# A nanobody against a Bacteroidaceae AraC family regulator

A leucine at the very end of the target chain marks this binding site, together with a short strand and a nearby helix. The target is an AraC family transcriptional regulator from Bacteroidaceae, possibly just one domain of it. All structures and outcomes here are computed, and none has been tested experimentally.

Target: MIETLPSGIRLKNLIQSQHTEILSREKNNDKFLHLYDIGAYWVAFERSACRLNGLFSKSELTLFRVPDCVEYVVMASVPADEAEVCLSEFIILHDGIYRKVRSEHSLPTGDYRHWHEMAVRSVLL

Starting nanobody: QVQLAESGGGLVQAGGSLRLSCAASGRTSSIVAMGWFRQAPGKERDFVAGIIFEDGSTYYADSVKGRFTITRDNYKNTLYLQMDSLKPEDTAVYYCKGVTLNRRDGQVTPVWGQGTLVTVSS

The two are predicted to dock like this:
Amino acid sequence: MIETLPSGIRLKNLIQSQHTEILSREKNNDKFLHLYDIGAYWVAFERSACRLNGLFSKSELTLFRVPDCVEYVVMASVPADEAEVCLSEFIILHDGIYRKVRSEHSLPTGDYRHWHEMAVRSVLL
Amino acid sequence: QVQLAESGGGLVQAGGSLRLSCAASGRTSSIVAMGWFRQAPGKERDFVAGIIFEDGSTYYADSVKGRFTITRDNYKNTLYLQMDSLKPEDTAVYYCKGVTLNRRDGQVTPVWGQGTLVTVSS
Repeated sequence: MIETLPSGIRLKNLIQSQHTEILSREKNNDKFLHLYDIGAYWVAFERSACRLNGLFSKSELTLFRVPDCVEYVVMASVPADEAEVCLSEFIILHDGIYRKVRSEHSLPTGDYRHWHEMAVRSVLL
Repeated sequence: QVQLAESGGGLVQAGGSLRLSCAASGRTSSIVAMGWFRQAPGKERDFVAGIIFEDGSTYYADSVKGRFTITRDNYKNTLYLQMDSLKPEDTAVYYCKGVTLNRRDGQVTPVWGQGTLVTVSS
């Protein structure tokens, strides 16, 4: 039933209902790529978006503003078929639309903060 | 919700100047950034200059730094691009871009103008 909804509506529902949990997973996220299958695309946020963008140079970046957050939240998206081909064998946990992949790459906070600033600029401009 | 209308394009000799305008209308308070892009025939649309409204910071493509100046008139909701020392390679259709924030769902969405042609002849 949910899998037949358009991806844009599925994304809106995901963010509205789960933004707190999504951002909590990204806090101090040193080891994982957290992914969400919204149908036509798999999406990732913040540190996971940085990792996904590093794996797929043509991944699309978008921005959201959520309640009580001063900064923009960065989202990366990749077509589901491309993500499935490259990542499905590395998934260590499935839970509905959520997929968890262990990351082999360190992401120091300074490098991540610089990437975030540049990502926000790239979408706004 | 937001509409952008460019003007000021035309034919100009190399070394000359033009000023482009982009008038924003509709829900203009939702705009968080504006900028200019250009597309030469057979090429992709390239960033030229932009301004982020929150802090007023401006950004320029390397190819136009020192020659182009982006400014904004908040009272008229109008973005300007002053183009000086024009070169034949500046020939392109120039597009105004606005970026809007929807406060209900937090989404950030671009809106584009229709474009204005700039032709620089030698």

Numbering runs sequentially along each chain, without an antibody scheme. Mutations are always in the nanobody, and each variant is compared with the baseline, the best design so far.

At the start, the target's terminal Leu125 rests against the nanobody's Phe37, Phe47, Ile52 and Tyr59, while target Leu124 meets Ala33, Ile52 and Val99. CDR3 runs along the target strand from Leu63 to Arg65.

## The target's helices and strand

What does Y59T+G106W do, changing both CDR2 and CDR3?

Prediction: The modelled interaction gets much stronger. Trp106 keeps glycine's backbone hydrogen bond to target Arg65 and adds packing against Ile15, Gln16, His19, Val66 and Pro67, its broad ring spanning helix and loop. Thr59 still touches target Leu125 and hydrogen-bonds to Arg121, where tyrosine only packed. This pair of mutations cannot apportion the credit, and both enter the baseline.

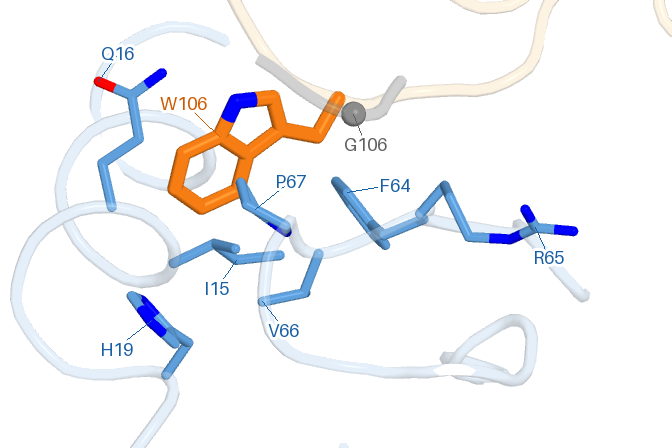
G106W beside target Ile15, Gln16, His19 and Pro67, with the old side chain gray, the new one orange and target residues blue. Dashes in these pictures mark polar contacts in a single prediction; the discussion ignores those that don't recur across predictions.

Can CDR3 take a proline, with V108P?

Prediction: The variant ranks far worse. Val108 packs against target Leu63 and Tyr72 and shares a backbone hydrogen bond with Leu63. Pro108 trades all this for contact with Val123, and residues 104 to 106 lose contacts with the target helix. Proline has no backbone NH, so it probably disrupts the strand pairing that positions the loop.

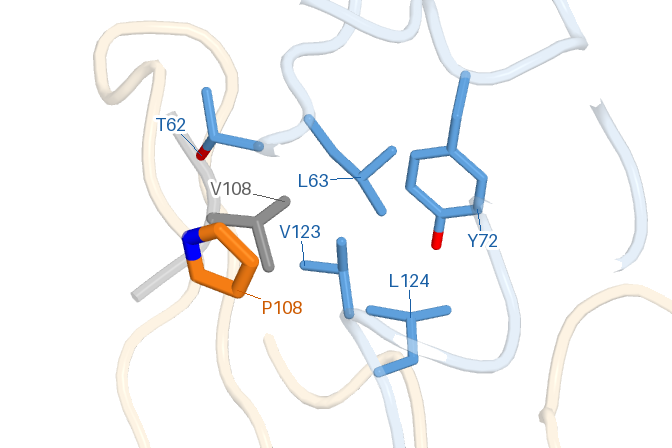
V108P near target Leu63, Tyr72 and Val123.

## CDR2 and the target's C-terminal end

How does E54Q+V99Y fare, in CDR2 and CDR3?

Prediction: It is far less likely to bind, by the model, which finds no reliable placement for it. In the baseline, Glu54 forms a salt bridge with target Arg65 and Val99 packs against Leu124. Glutamine removes the charge and tyrosine may crowd the leucine, so either could be responsible.

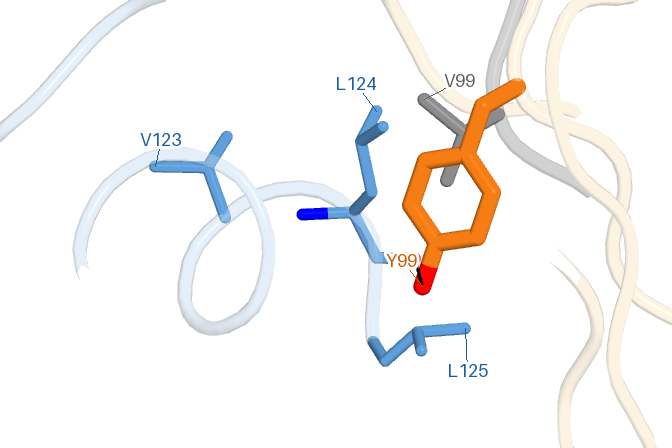
V99Y near target Val123, Leu124 and Leu125.

What about G50F in CDR2, joined by D105N in CDR3?

Prediction: G50F+D105N scores far below the baseline, with no dependable binding arrangement. Gly50 only grazes target Leu125, and Asp105 lies against Lys12. A phenyl ring could fill the space Leu125 needs, though neither mutation is isolated here.

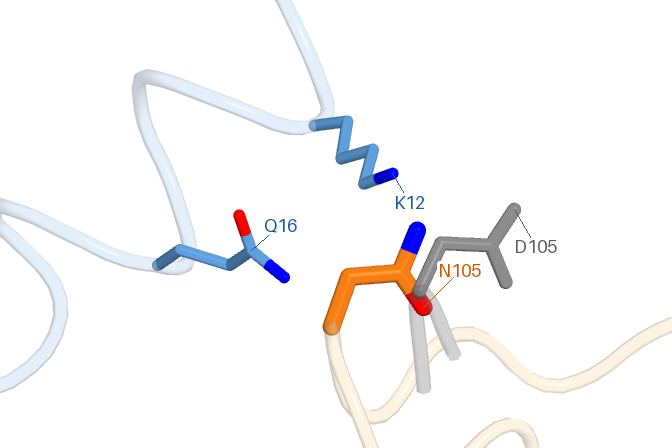
D105N near target Lys12 and Gln16.

Does I51L+T59D, wholly within CDR2, make a difference?

Prediction: The ranking hardly moves. Residue 51 only brushes target Leu125 as either side chain. Asp59 gives up threonine's hydrogen bond to target Arg121 and its packing on Leu125, and forms no salt bridge despite its charge. Those contacts appear dispensable.

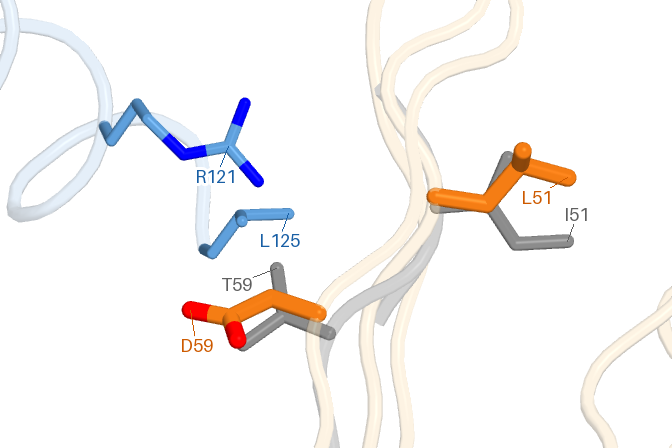
T59D and I51L near target Arg121 and Leu125.

What if tyrosine returns to CDR2 and a CDR3 side chain shrinks, in T59Y+Q107A?

Prediction: The variant scores level with the baseline. Tyr59 packs on target Arg121 and Leu125 without the hydrogen bond, and Ala107 touches Phe64 as glutamine does. This suggests that Trp106 supplies most of the earlier gain.

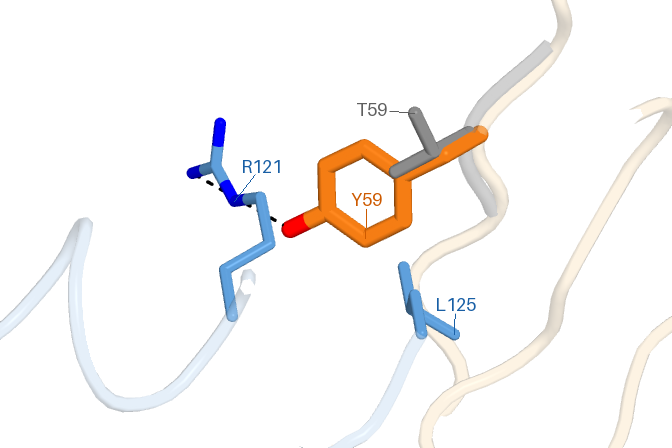
T59Y near target Arg121 and Leu125.

## CDR3 beside the Lys12 helix

Are the conservative mutations E54D+W106F interchangeable with what they replace?

Prediction: The modelled interaction gets weaker. Asp54 keeps the salt bridge to target Arg65. Phe106 keeps the backbone bond and most of the packing, adding Phe64 and Arg65 but losing His19. The smaller ring may cover the helix less well, although the shorter acid could also contribute.

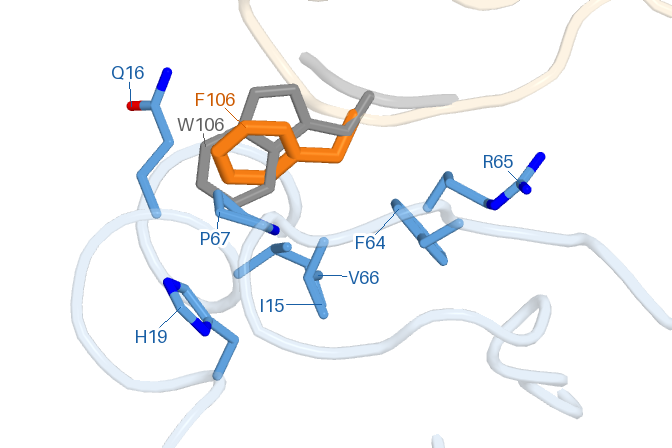
W106F among target Ile15, Gln16, His19, Phe64 and Pro67.

What comes of enlarging a CDR2 and a CDR3 residue with I51W+D105E?

Prediction: It ranks about the same. Even tryptophan at 51 scarcely reaches target Leu125, suggesting that this side chain points away from the interface. Glu105 lies against target Lys12 just as aspartate does.

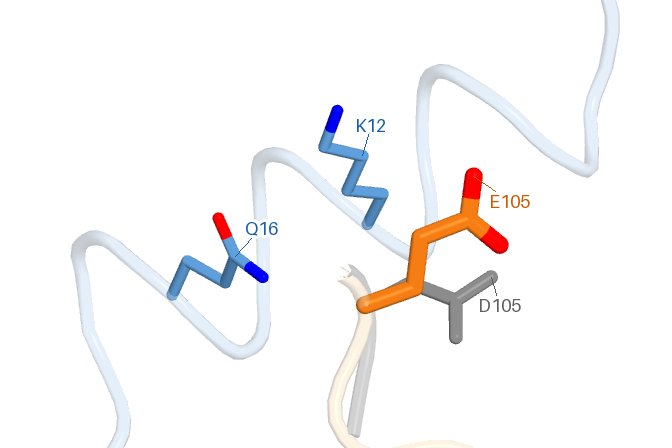
D105E near target Lys12 and Gln16.

And what does removing that charge do, with D105S alone?

Prediction: The modelled interaction is essentially unchanged. Ser105 still packs against target Lys12. An acid beside a lysine can look important, but this pair shows no salt bridge and the charge seems unnecessary. None of these ties alters the baseline.

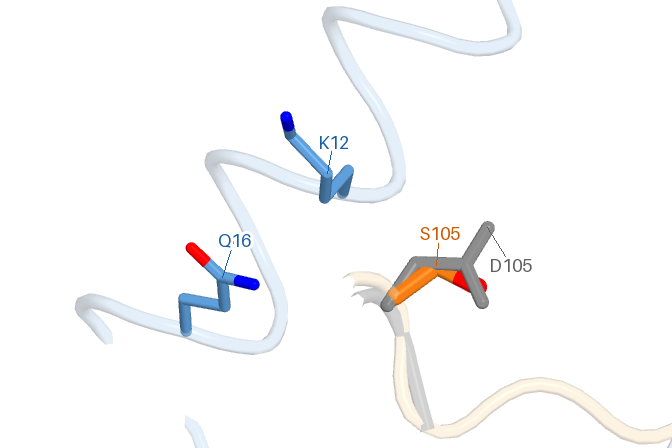
D105S near target Lys12 and Gln16.

## Around Leu124 and Arg65

How does V32I+K97Y, in CDR1 and at the base of CDR3, compare?

Prediction: It scores below the baseline. Ile32 packs on target Tyr72 and Leu124, which valine only skims. Tyr97 hydrogen-bonds to the backbone of target Val123 and packs on Leu125, but lysine's bond to the Leu125 backbone is gone. A positive charge may suit the chain end, where a carboxylate would lie, though the two mutations cannot be separated.

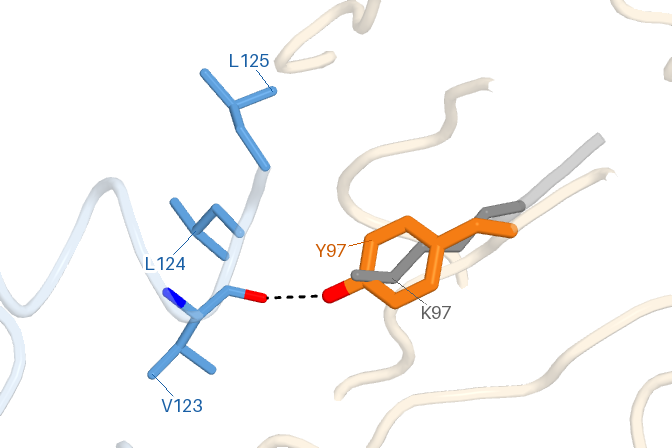
K97Y near target Val123, Leu124 and Leu125.

What happens with two more arginines in CDR3, L101R+Q107R?

Prediction: The variant ranks worse. Arg101 keeps leucine's packing on target Arg65 and adds a hydrogen bond to its backbone, while Arg107 reaches Thr62 as well as Phe64. These added contacts do not explain the decline; positive charge beside Arg65 is one possible cost.

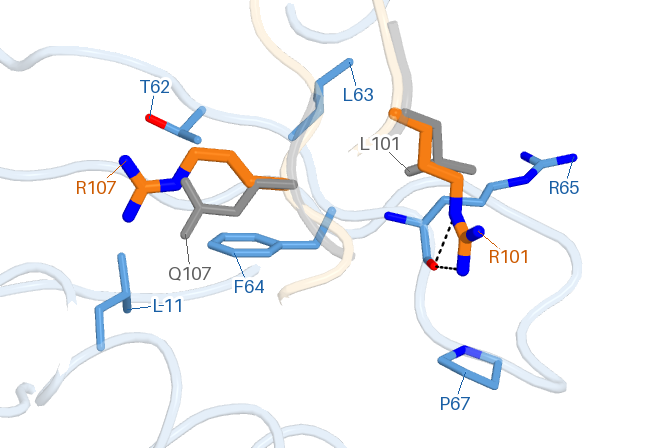
Q107R and L101R near target Thr62, Phe64 and Arg65.

Does the small CDR1 change A33V matter?

Prediction: The nanobody is much less likely to bind, by the model. Val33 still touches target Leu124, but Ile52 loses contact with Arg121 and Leu124, and Lys97 loses its bond to Leu125. Two extra methyl groups seem enough to unseat the target's tail.

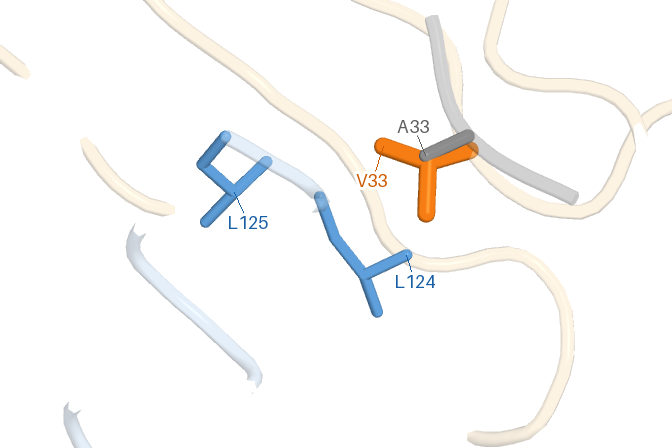
A33V near target Leu124 and Leu125.

## CDR3 and its neighbouring loops

What follows when glycine returns to CDR3, in D105S+W106G?

Prediction: The modelled interaction weakens. Gly106 retains the backbone bond to target Arg65 but none of tryptophan's packing. Ser105 has no consistent contact, and Arg104 loses its bond to target Gln16. Since D105S alone is neutral, the loss points to Trp106, which probably also steadies its neighbours.

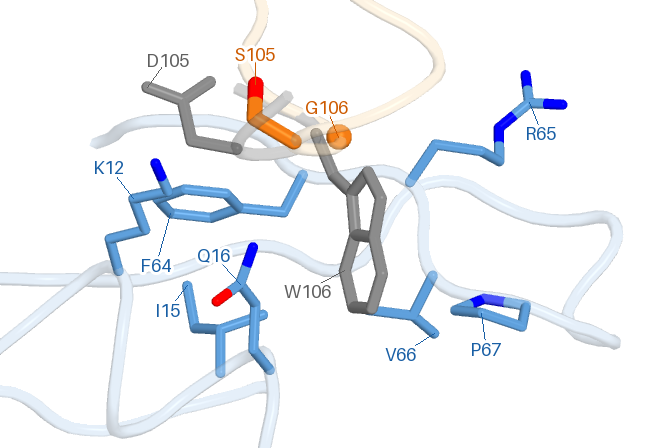
W106G and D105S near target Lys12, Ile15, Gln16 and Pro67.

How does trimming a CDR3 side chain with V108A turn out?

Prediction: It ranks better and joins the baseline. Ala108 keeps both the backbone bond and the packing with target Leu63 while giving up Tyr72, and Gln107 gains contact with Thr62. Unlike proline, alanine preserves strand pairing, and its small size may let the backbones settle together more easily.

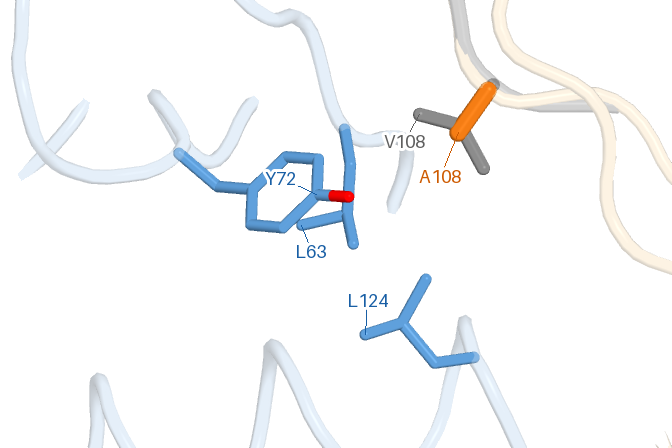
V108A near target Leu63, Tyr72 and Leu124.

What does V32Y+I52K bring to CDR1 and CDR2?

Prediction: It scores far below the baseline, and the model cannot place it with confidence. Val32 is marginal to the interface, whereas Ile52 packs on target Arg121, Leu124 and Leu125. Lysine there would put a positive charge among leucines and beside an arginine, a plausible cause, although bulky Tyr32 may also interfere.

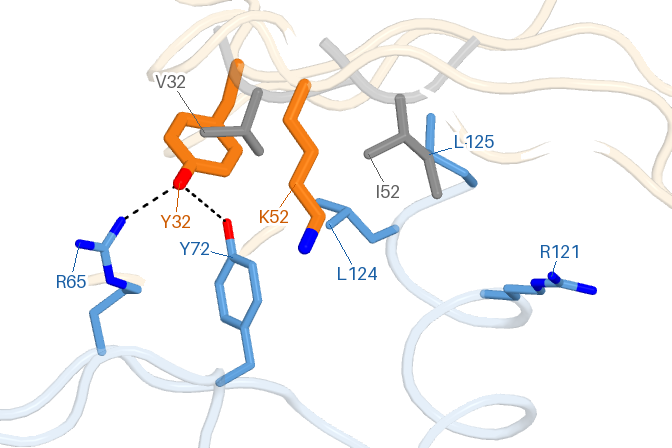
I52K and V32Y near target Tyr72, Arg121, Leu124 and Leu125.

Where does the CDR3 pair D105T+Q107R land?

Prediction: It roughly ties with the baseline. Thr105 swaps aspartate's packing on target Lys12 for glancing contacts, and Arg107 meets Thr62 and Phe64 as glutamine does. Arginine seems tolerated at 107, which makes L101R the likelier liability in the earlier pair.

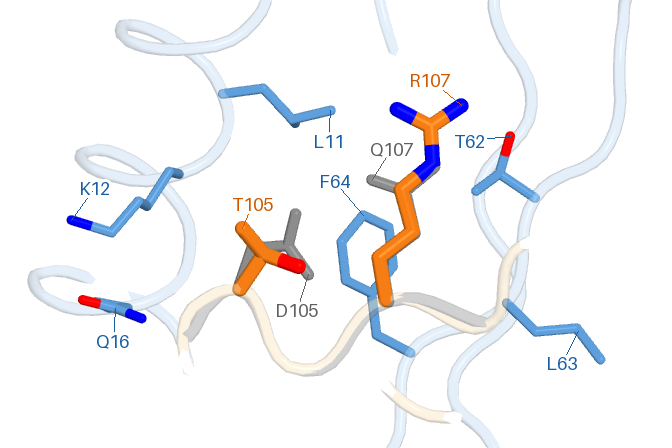
Q107R and D105T near target Lys12, Thr62 and Phe64.

What about two adjacent serines in CDR3, R104S+D105S?

Prediction: The modelled interaction gets stronger, and both mutations are kept. Ser104 preserves arginine's backbone hydrogen bond with target Gln16 and adds a bond to Lys12, while Ser105 only brushes Lys12 and Phe64. Removing a positive charge near the lysine may also help. D105S is neutral in an earlier baseline, so R104S is the likelier contributor, though it is never tried alone.

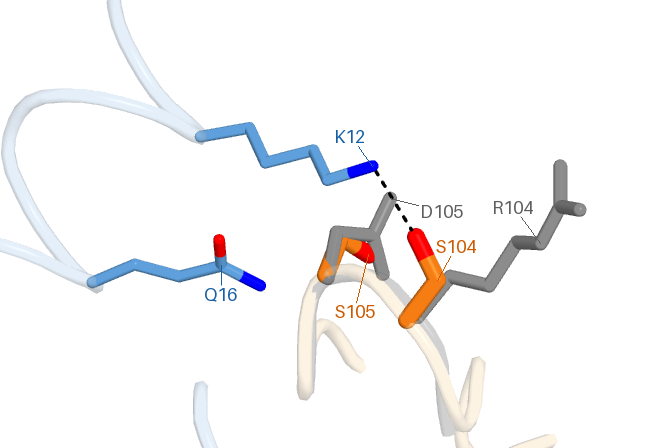
R104S and D105S near target Lys12 and Gln16.

How does CDR3 respond to V99F+L101E?

Prediction: The variant ranks far worse. Phe99 packs on target Val123 as well as Leu124. Glu101 keeps leucine's contact with target Arg65 and adds a salt bridge to it, plus packing and a hydrogen bond with Tyr72. However, Glu54 loses its own bridge to Arg65. The new acid may merely displace the old one, and the ring at 99 may crowd the tail.

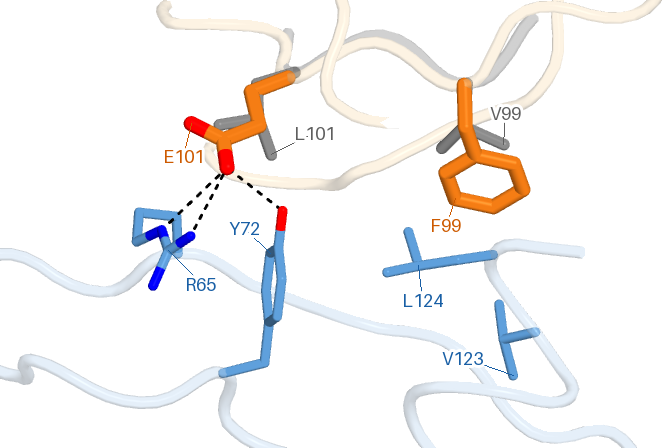
L101E and V99F near target Arg65, Tyr72, Val123 and Leu124.

## The whole interface

The best design carries Y59T+R104S+D105S+G106W+V108A. It ranks far better than the start, and its predicted interface is confident.

Final nanobody: QVQLAESGGGLVQAGGSLRLSCAASGRTSSIVAMGWFRQAPGKERDFVAGIIFEDGSTTYADSVKGRFTITRDNYKNTLYLQMDSLKPEDTAVYYCKGVTLNRSSWQATPVWGQGTLVTVSS

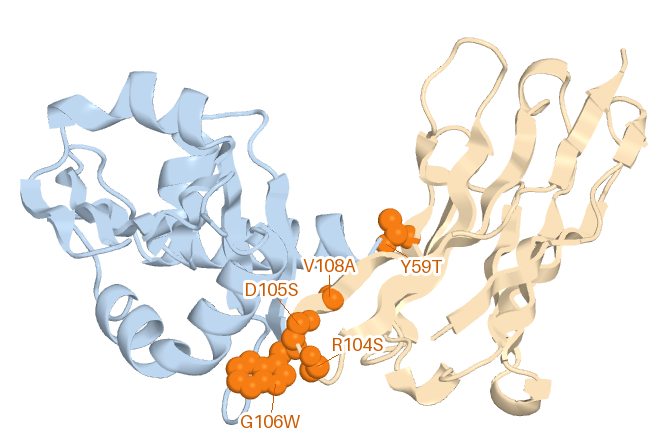
The final complex, with the target pale blue, the nanobody pale orange and side chains that differ from the start as orange spheres.

Along the target's strand and helix, the predictions favor a CDR3 that pairs its backbone with Leu63 and Arg65. They favor tryptophan at 106, covering target Ile15 to His19 and the Val66–Pro67 loop, and a small side chain at 108, where proline should be avoided. Serine at 104, paired with serine at 105, suits target Lys12.

Around target Leu124 and Leu125, they favor a close hydrophobic fit from the nanobody's Ala33, Phe37, Phe47, Ile52 and Val99, with Lys97 bonding to the tail's backbone. Even valine appears too large at 33. Variants with rings at 50, 97 or 99, or lysine at 52, also fare poorly, though each carries a second mutation.

With the same caveat, the predictions favor an acid at 54 and leucine at 101 beside target Arg65, and disfavor either charge at 101. Nanobody positions 51, 59, 105 and 107 appear the most forgiving.